Substitutions in a minibinder against a Clostridium Clp protease

The target is the proteolytic subunit of the ATP-dependent Clp protease from Clostridium: MNIMEMEQVSANQGRIYLNGVVNEEMAVAVSYYANKIIENNKSYDSLGMKDKKIKTVTLLINSYGGSVIHGNAIIGNIKRLQKHKIKVIGVVESIAYSMAFDIIIHCDERIGYGLSQYLLHQTSFGQGGELKEFEREVEFQKKLWEKSADYYAKLTKIPRERINEIYDRKENFFFDAETALELGVIDKIMC

The starting binder has 63 residues: DDRRFAAILARTLRELQEALRAARANPGRRRVDVYDDLGGDPELIEEIIRHVQALYDAYRRRL

Predicted complex (target, then binder):
């Protein structure tokens, strides 16, 4: 059985690997398996087979981030699973950087392995062109950051002043599992 | 698990090296359709590579 087949078997059982770049392929996979689990649970309910329902989904995270659009789609599926009474456990096995950091903090229970590492930073963008278009893009990016900052402050113990400081300094804030626990990014360290 | 984590990180390092080469080849490129949190920023990618390399080395030492 190759790695892809092993990941499919695990995903059908509610264990979904998020390895590498956050992109369309990752987001589609999460959507596909979330839909399948939700639909199977509905069938089990109608058949009186509640003991067969999957009530917990585990995301196994090893990602340096990537696409904001597709990362937000993954977060949307986390919320959809939660709406269907499915607990989402996030496990950072090695890294949760950038958009993957955003993903882990939306999980119901958050676990990091002892060597796991994290990165929080403001999103970068390059912009050329007309001054008017540039001004519109800056305003849009400010709004996106404020929404992310609201979630960081709500879902972790990171003080809002620290979040603002990271933005103002354009800081790349790397931290380890012990700091992640202290800051409420993860709930538990798995050694 | 350490062997699996090291393999994942090795693949991650290859992906980041390719991203670094692309960022260096196209400095100042405009992002049009997809917002990317790495943003083609070679200094950020280099810093990430250093951290991932250190973590990979840590797992390799445990093998």
């Amino acid at each position: 059985m190759n790695i892809m087949e092993m990941e499919q078997v695990s995903a059908n059982q509610g264990r979904i690997y998020l390895n590498g770049v956050v992109n369309e392929e990752m987001a589609v996979a999460v959507s596909y398996y979330a839909n399948k689990i939700i639909e199977n649970n509905k069938s089990y309910d109608s058949l009186g087979m509640k003991d067969k329902k999957i009530k917990t989904v585990t995301l196994l995270i090893n990602s340096y981030g990537g696409s904001v659009i597709h990362g937000n789609a993954i977060i949307g599926n986390i919320k959809r699973l939660q709406k269907h009474k499915i607990k989402v456990i996030g496990v950072v096995e090695s890294i949760a950087y950038s958009m993957a950091f955003d993903i882990i903090i939306h999980c119901d229970e958050r676990i990091g392995y002892g060597l796991s590492q994290y990165l929080l930073h403001q999103t970068s963008f390059g912009q050329g062109g007309e001054l008017k278009e540039f001004e519109r893009e800056v305003e849009f990016q400010k709004k996106l950051w404020e929404k992310s900052a609201d979630y960081y402050a709500k879902l972790t113990k990171i003080p809002r002043e620290r979040i603002n400081e990271i933005y103002d300094r354009k800081e790349n804030f790397f931290f380890d599992a012990e700091t992640a626990l202290e800051l409420g990014v993860i709930d538990k360290i798995m050694c | 698990d350490d062997r699996r984590f090291a393999a994942i990180l090795a693949r991650t390092l290859r992906e980041l090296q390719e991203a670094l080469r692309a960022a260096r080849a196209n400095p100042g490129r405009r992002r049009v359709d997809v917002y990317d949190d790495l943003g083609g920023d070679p200094e950020l990618i280099e810093e990430i590579i250093r951290h991932v390399q250190a973590l990979y080395d840590a797992y390799r030492r445990r093998l």

The site is built largely from strands and loops. The binder's first helix lies against target N62, Y64, E93 and S94, its connecting loop meets target G66, V68 and S98, and its second helix covers target Y97, L115, L119 and F174. All structures and binding outcomes here come from computation, not measurement. Each mutant is made from the incumbent, the best design so far, and compared with it. Substitutions always refer to the binder.

What does Y35D do in the loop? Computed binding goes up, and this mutant becomes the incumbent. The tyrosine packed against target V68 and Q141, with a backbone hydrogen bond to V68. The aspartate hydrogen-bonds to target S67 and the backbone of V68 and I69. These last two lie at the start of a helix, where exposed amides probably favor a carboxylate.

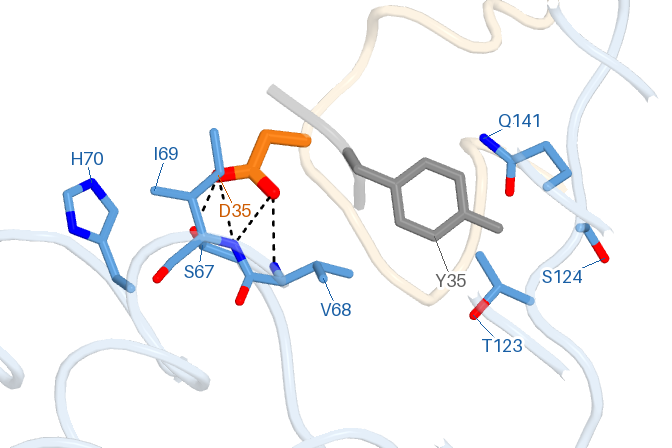
Y35D near target S67, V68 and I69, with the old side chain gray, the new one orange and target residues blue. Throughout, dashed lines are the polar contacts of just the one model drawn; the text goes by what most predictions agree on, which may be fewer bonds.

How does L38Y, also in the loop, compare? Computed binding holds level, so the leucine stays. Both residues touch target Y64, and the tyrosine adds hydrogen bonds to its backbone and to target S98. These may only repay the cost of taking polar groups out of water.

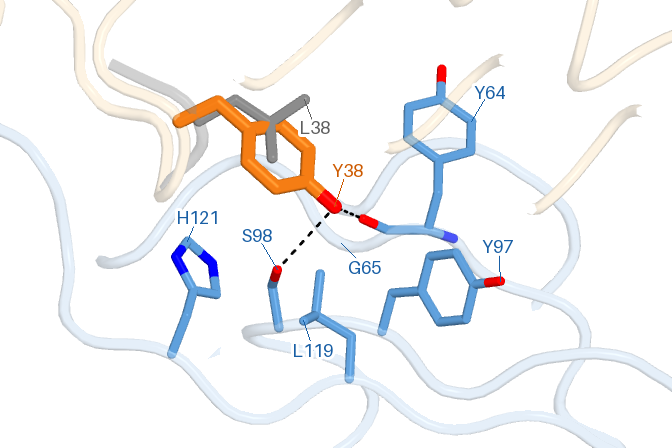
L38Y with target Y64 and S98.

What follows from L16E in the first helix? Computed binding goes down. The glutamate still lies against target Y64, but binder L38 loses contact with that ring. A charged side chain is probably a poorer cover for an aromatic surface than leucine.

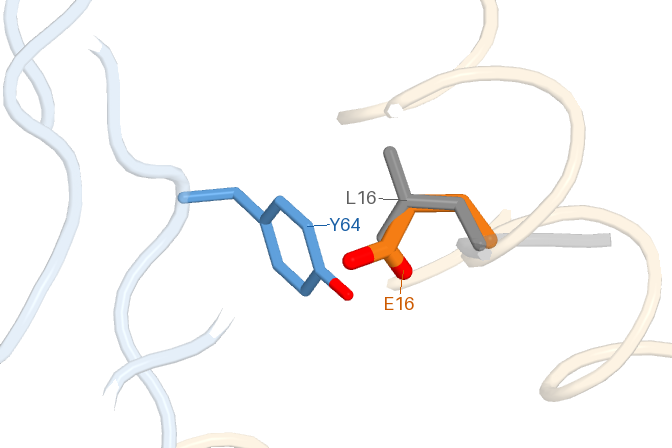
L16E beside target Y64.

And L9Y, in the same helix? Computed binding falls sharply. Tyrosine touches target S94 as leucine did, but in the second helix, binder V52 leaves target Y97 and binder L55 leaves target S94 and L115. The ring seems to wedge that helix away.

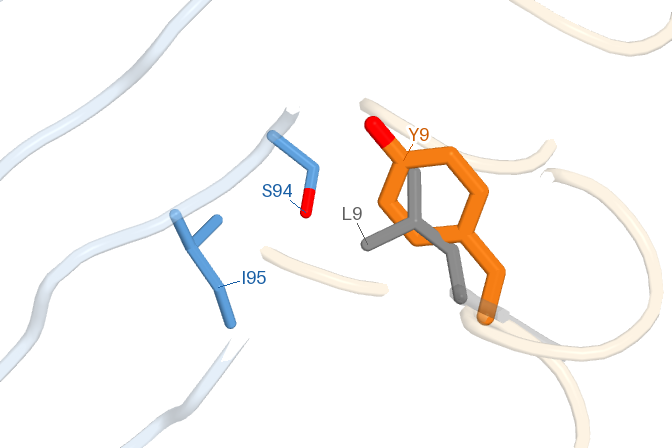
L9Y with target S94 and I95.

What happens with F5I+T12S, both in the first helix? Computed binding rises, making this the incumbent, with Y35D retained. The smaller residues keep the same partners: target E93 and Y113 for position 5, target Y64 for position 12. Binder E15 gains a hydrogen bond to Y64, while binder L38 loses touch with it. The helix may sit more comfortably, but neither substitution can be credited alone.

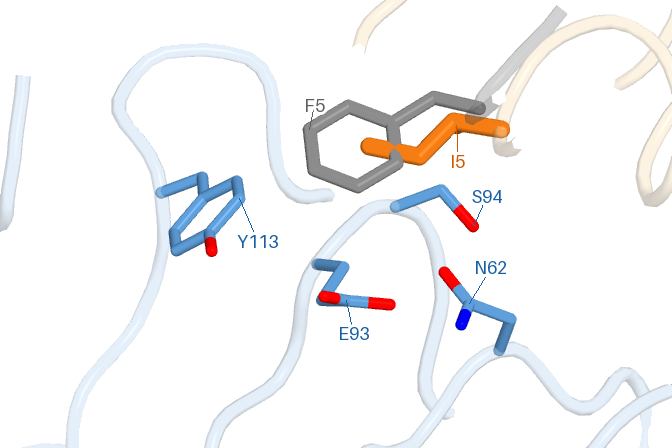
F5I with target E93 and Y113.

Does Q17R, further along that helix, matter? Computed binding is about the same. Neither residue makes a lasting contact with the target, so the added charge has no evident partner.

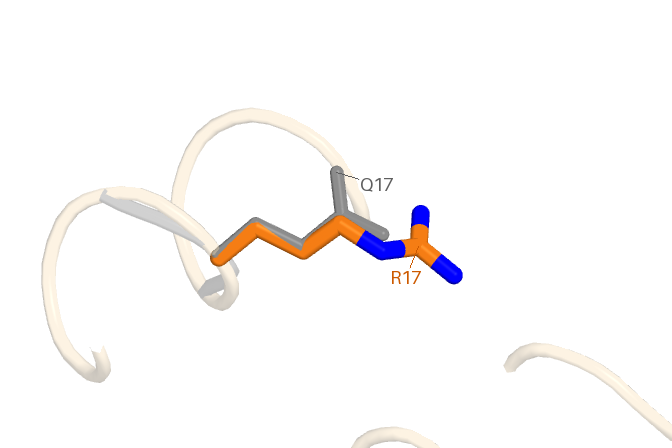
Q17R, with no target residue close enough to draw.

What about L55F in the second helix? Computed binding goes down. Phenylalanine keeps the leucine's contacts with target S94 and L115 and reaches I95 too. However, binder I5 leaves target Y113, and binder Y59 loses its hydrogen bond to the target E93 backbone. The extra bulk probably displaces these neighbors.

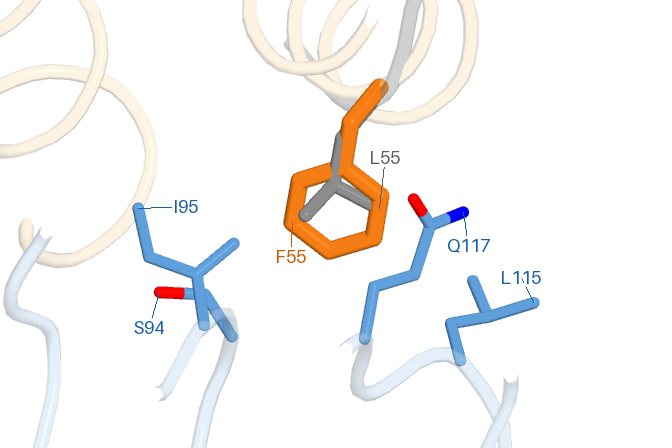
L55F among target S94, I95 and L115.

How does the loop respond to D37P? Computed binding barely moves, and the aspartate is kept. D37 hydrogen-bonds to target G66, M99 and H121, whereas proline merely rests against target V21 and G66. Binder D35 also loses its bonds to the target backbone. The contacts do not explain why these losses cost so little.

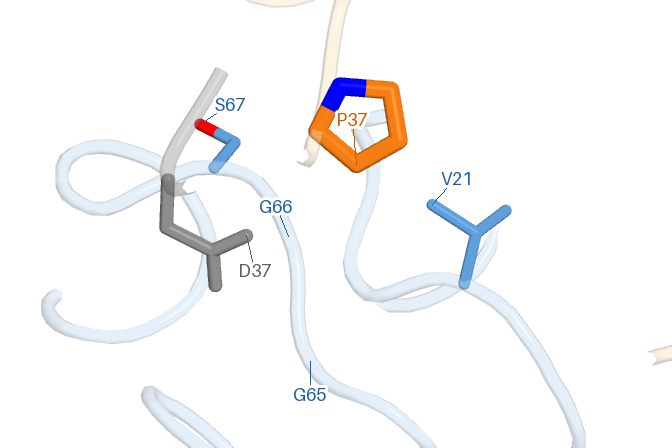
D37P near target V21 and G66, with the old binder laid onto the new pose.

What comes of R4Y+Y56H, one in each helix? Computed binding is essentially unchanged. Position 4 trades a salt bridge with target E93 for packing on target I3, M6 and Y17 and hydrogen bonds to target E7 and N19, perhaps an even exchange. Position 56 has no lasting target contact either way.

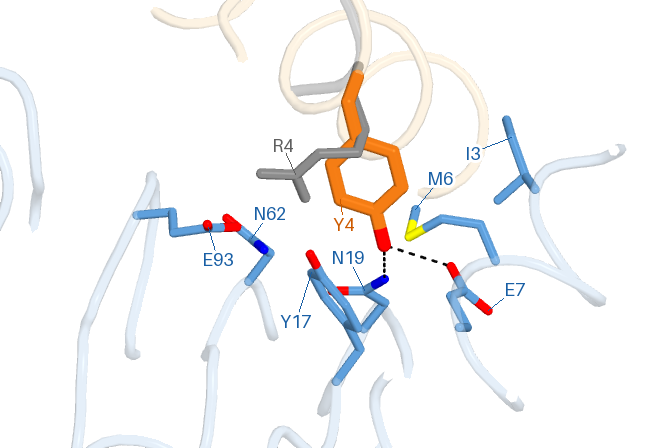
R4Y with target I3, M6, E7, Y17, N19 and E93.

Where does I8V+D36N leave the design? Computed binding stays level. In the first helix, the shorter valine keeps target N19 but no longer reaches N62. Loop position 36 only grazes target G66, T123 and S124, charged or not.

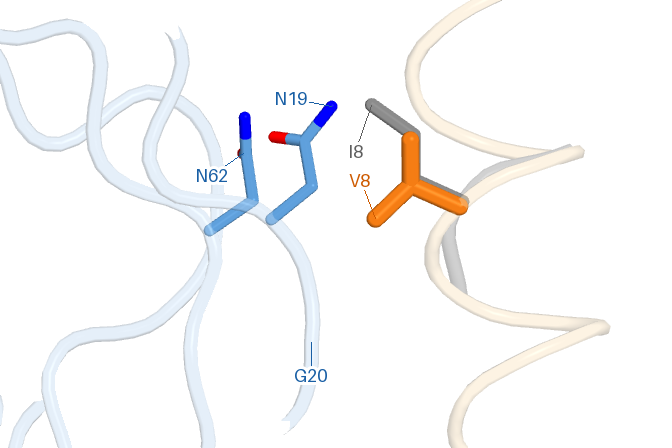
I8V with target N19 and N62.

What is the effect of I5A+L9Y in the first helix? Computed binding drops steeply. Alanine gives up target E93 and Y113, and tyrosine keeps target S94 but loses I95. Binder L55 again leaves target S94 and L115. L9Y alone caused a large fall in the earlier incumbent, so it is the likely cause, and the alanine's share is unknown.

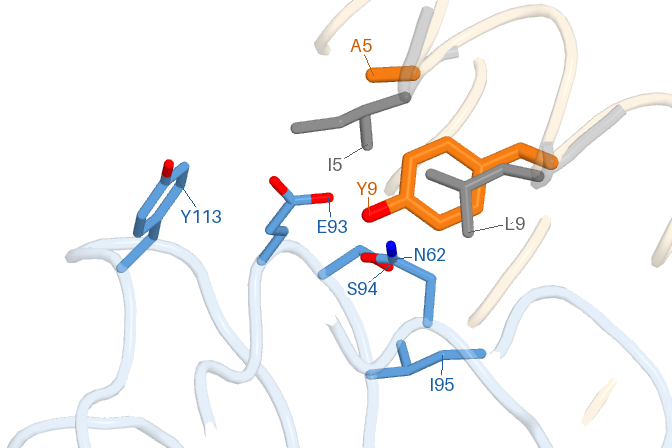
I5A+L9Y with target E93, S94, I95 and Y113.

How does L9F+I48T, spanning both helices, fare? Computed binding goes down by a large margin. Phenylalanine still touches target S94 and I95, but binder V52 and L55 lose contacts, much as with L9Y. Threonine keeps target Y97 while giving up L119 and F174. Crowding at 9 and poorer filling at 48 could both contribute.

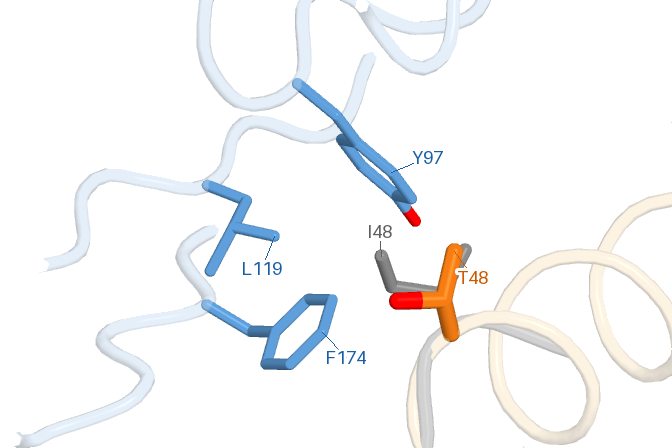
I48T with target Y97, L119 and F174.

What does I8V+R30P bring? There is no appreciable change in computed binding. Valine again lets go of target N62. In the loop, an arginine that only brushes target Q127 becomes a proline resting on target G126, which suggests a tolerant edge of the interface.

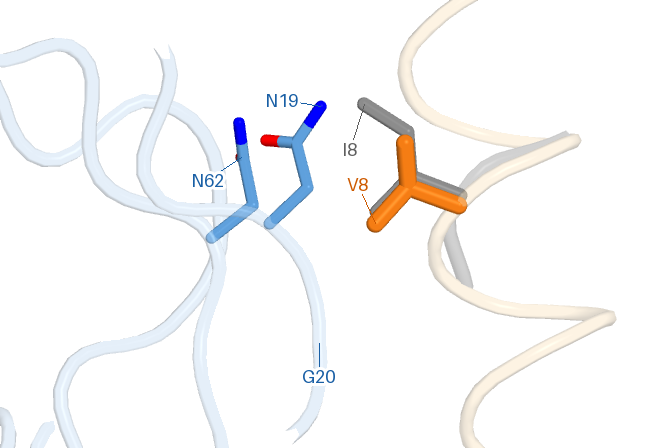
I8V beside target N19, G20 and N62.

Does R29Q in the loop make a difference? Computed binding holds steady. Neither side chain settles against the target, so this charge appears dispensable.

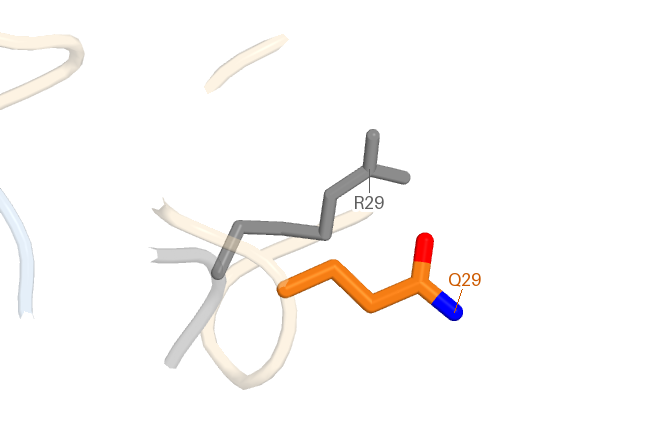
R29Q, with no target residue within drawing range.

What results from I48D+V52A in the second helix? Computed binding declines. Aspartate keeps target Y97 but loses L119 and F174, and alanine scarcely reaches Y97, where valine packed. A new salt bridge between binder D41 and target K170 does not make up the difference. Lost hydrophobic contact is the likely reason, though the substitutions' shares cannot be separated.

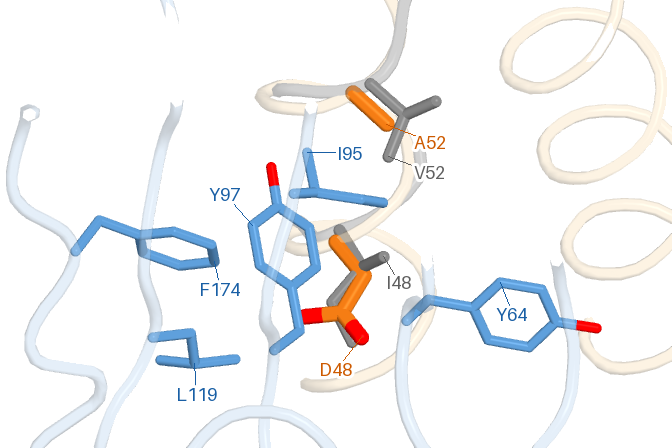
I48D+V52A with target Y97, L119 and F174.

And R29K+R30K in the loop? Computed binding remains about where it was. Both charges are preserved, and a glancing contact between position 30 and target Q127 gives way to one between position 29 and target G128.

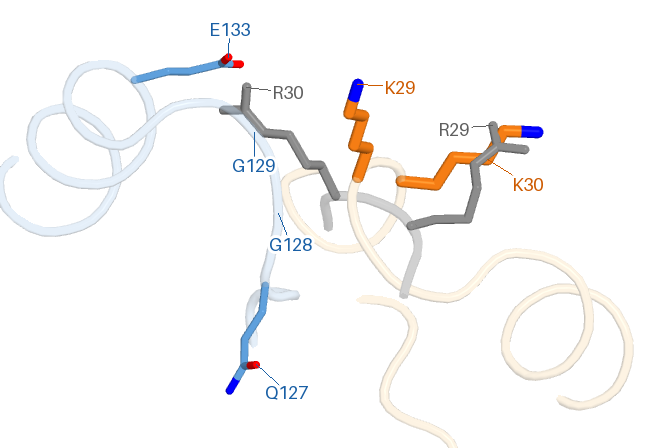
R29K+R30K near target Q127 and G128.

What does D36N do by itself? It leaves computed binding level, as it did alongside I8V. The asparagine skims target G66 and T123, much like the aspartate, so this loop position seems not to need a charge.

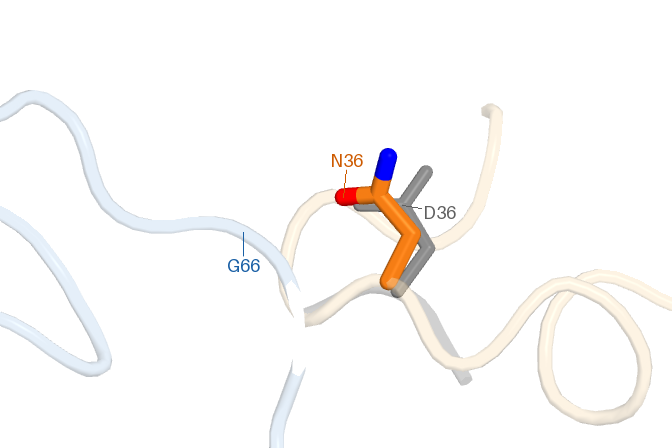
D36N beside target G66.

How does V32H+R62M turn out? Computed binding shows no real shift. In the loop, histidine loses the valine's faint contact with target F125 and G126. In the second helix, methionine packs on target L115 as arginine did, suggesting that the long carbon chain supplies this contact.

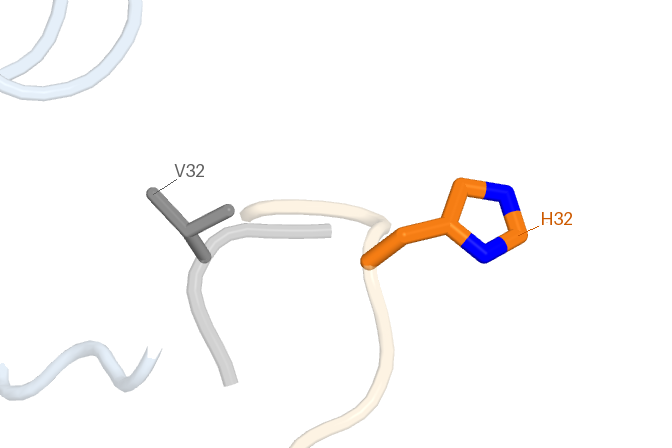
V32H, with the old binder laid onto the new pose and no target residue close enough to draw.

The best design overall carries F5I+T12S+Y35D, with computed binding above that of the start and a confidently predicted interface: DDRRIAAILARSLRELQEALRAARANPGRRRVDVDDDLGGDPELIEEIIRHVQALYDAYRRRL

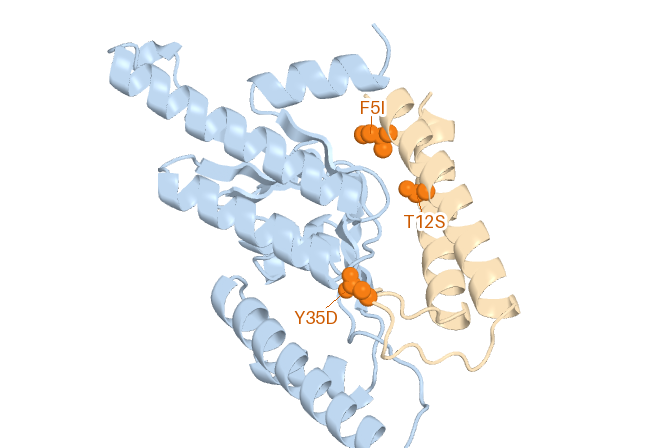
The final complex, with the target pale blue, the binder pale orange and side chains that differ from the start as orange spheres.

For this target, the predictions favor closely fitted aliphatic side chains on both helices. Binder L9 and L55 suit the patch around target S94, I95 and L115, and every mutant with an aromatic ring at either position lowers computed binding. Binder I48 and V52 cover target Y97, L119 and F174, and are best kept hydrophobic and unshortened, although the evidence comes only from paired substitutions. Against target Y64, leucine is favored over glutamate at binder position 16, and I5 with S12 is favored as a pair.

In the loop, the predictions favor aspartate at binder position 35, facing target S67 and the backbone of V68 and I69. Binder positions 17, 29, 30 and 36 appear tolerant, and the hydrogen bonds gained at 38 or lost at 37 make little computed difference. The main things to avoid are extra bulk at 9 and 55 and charges against the target's aromatic surfaces.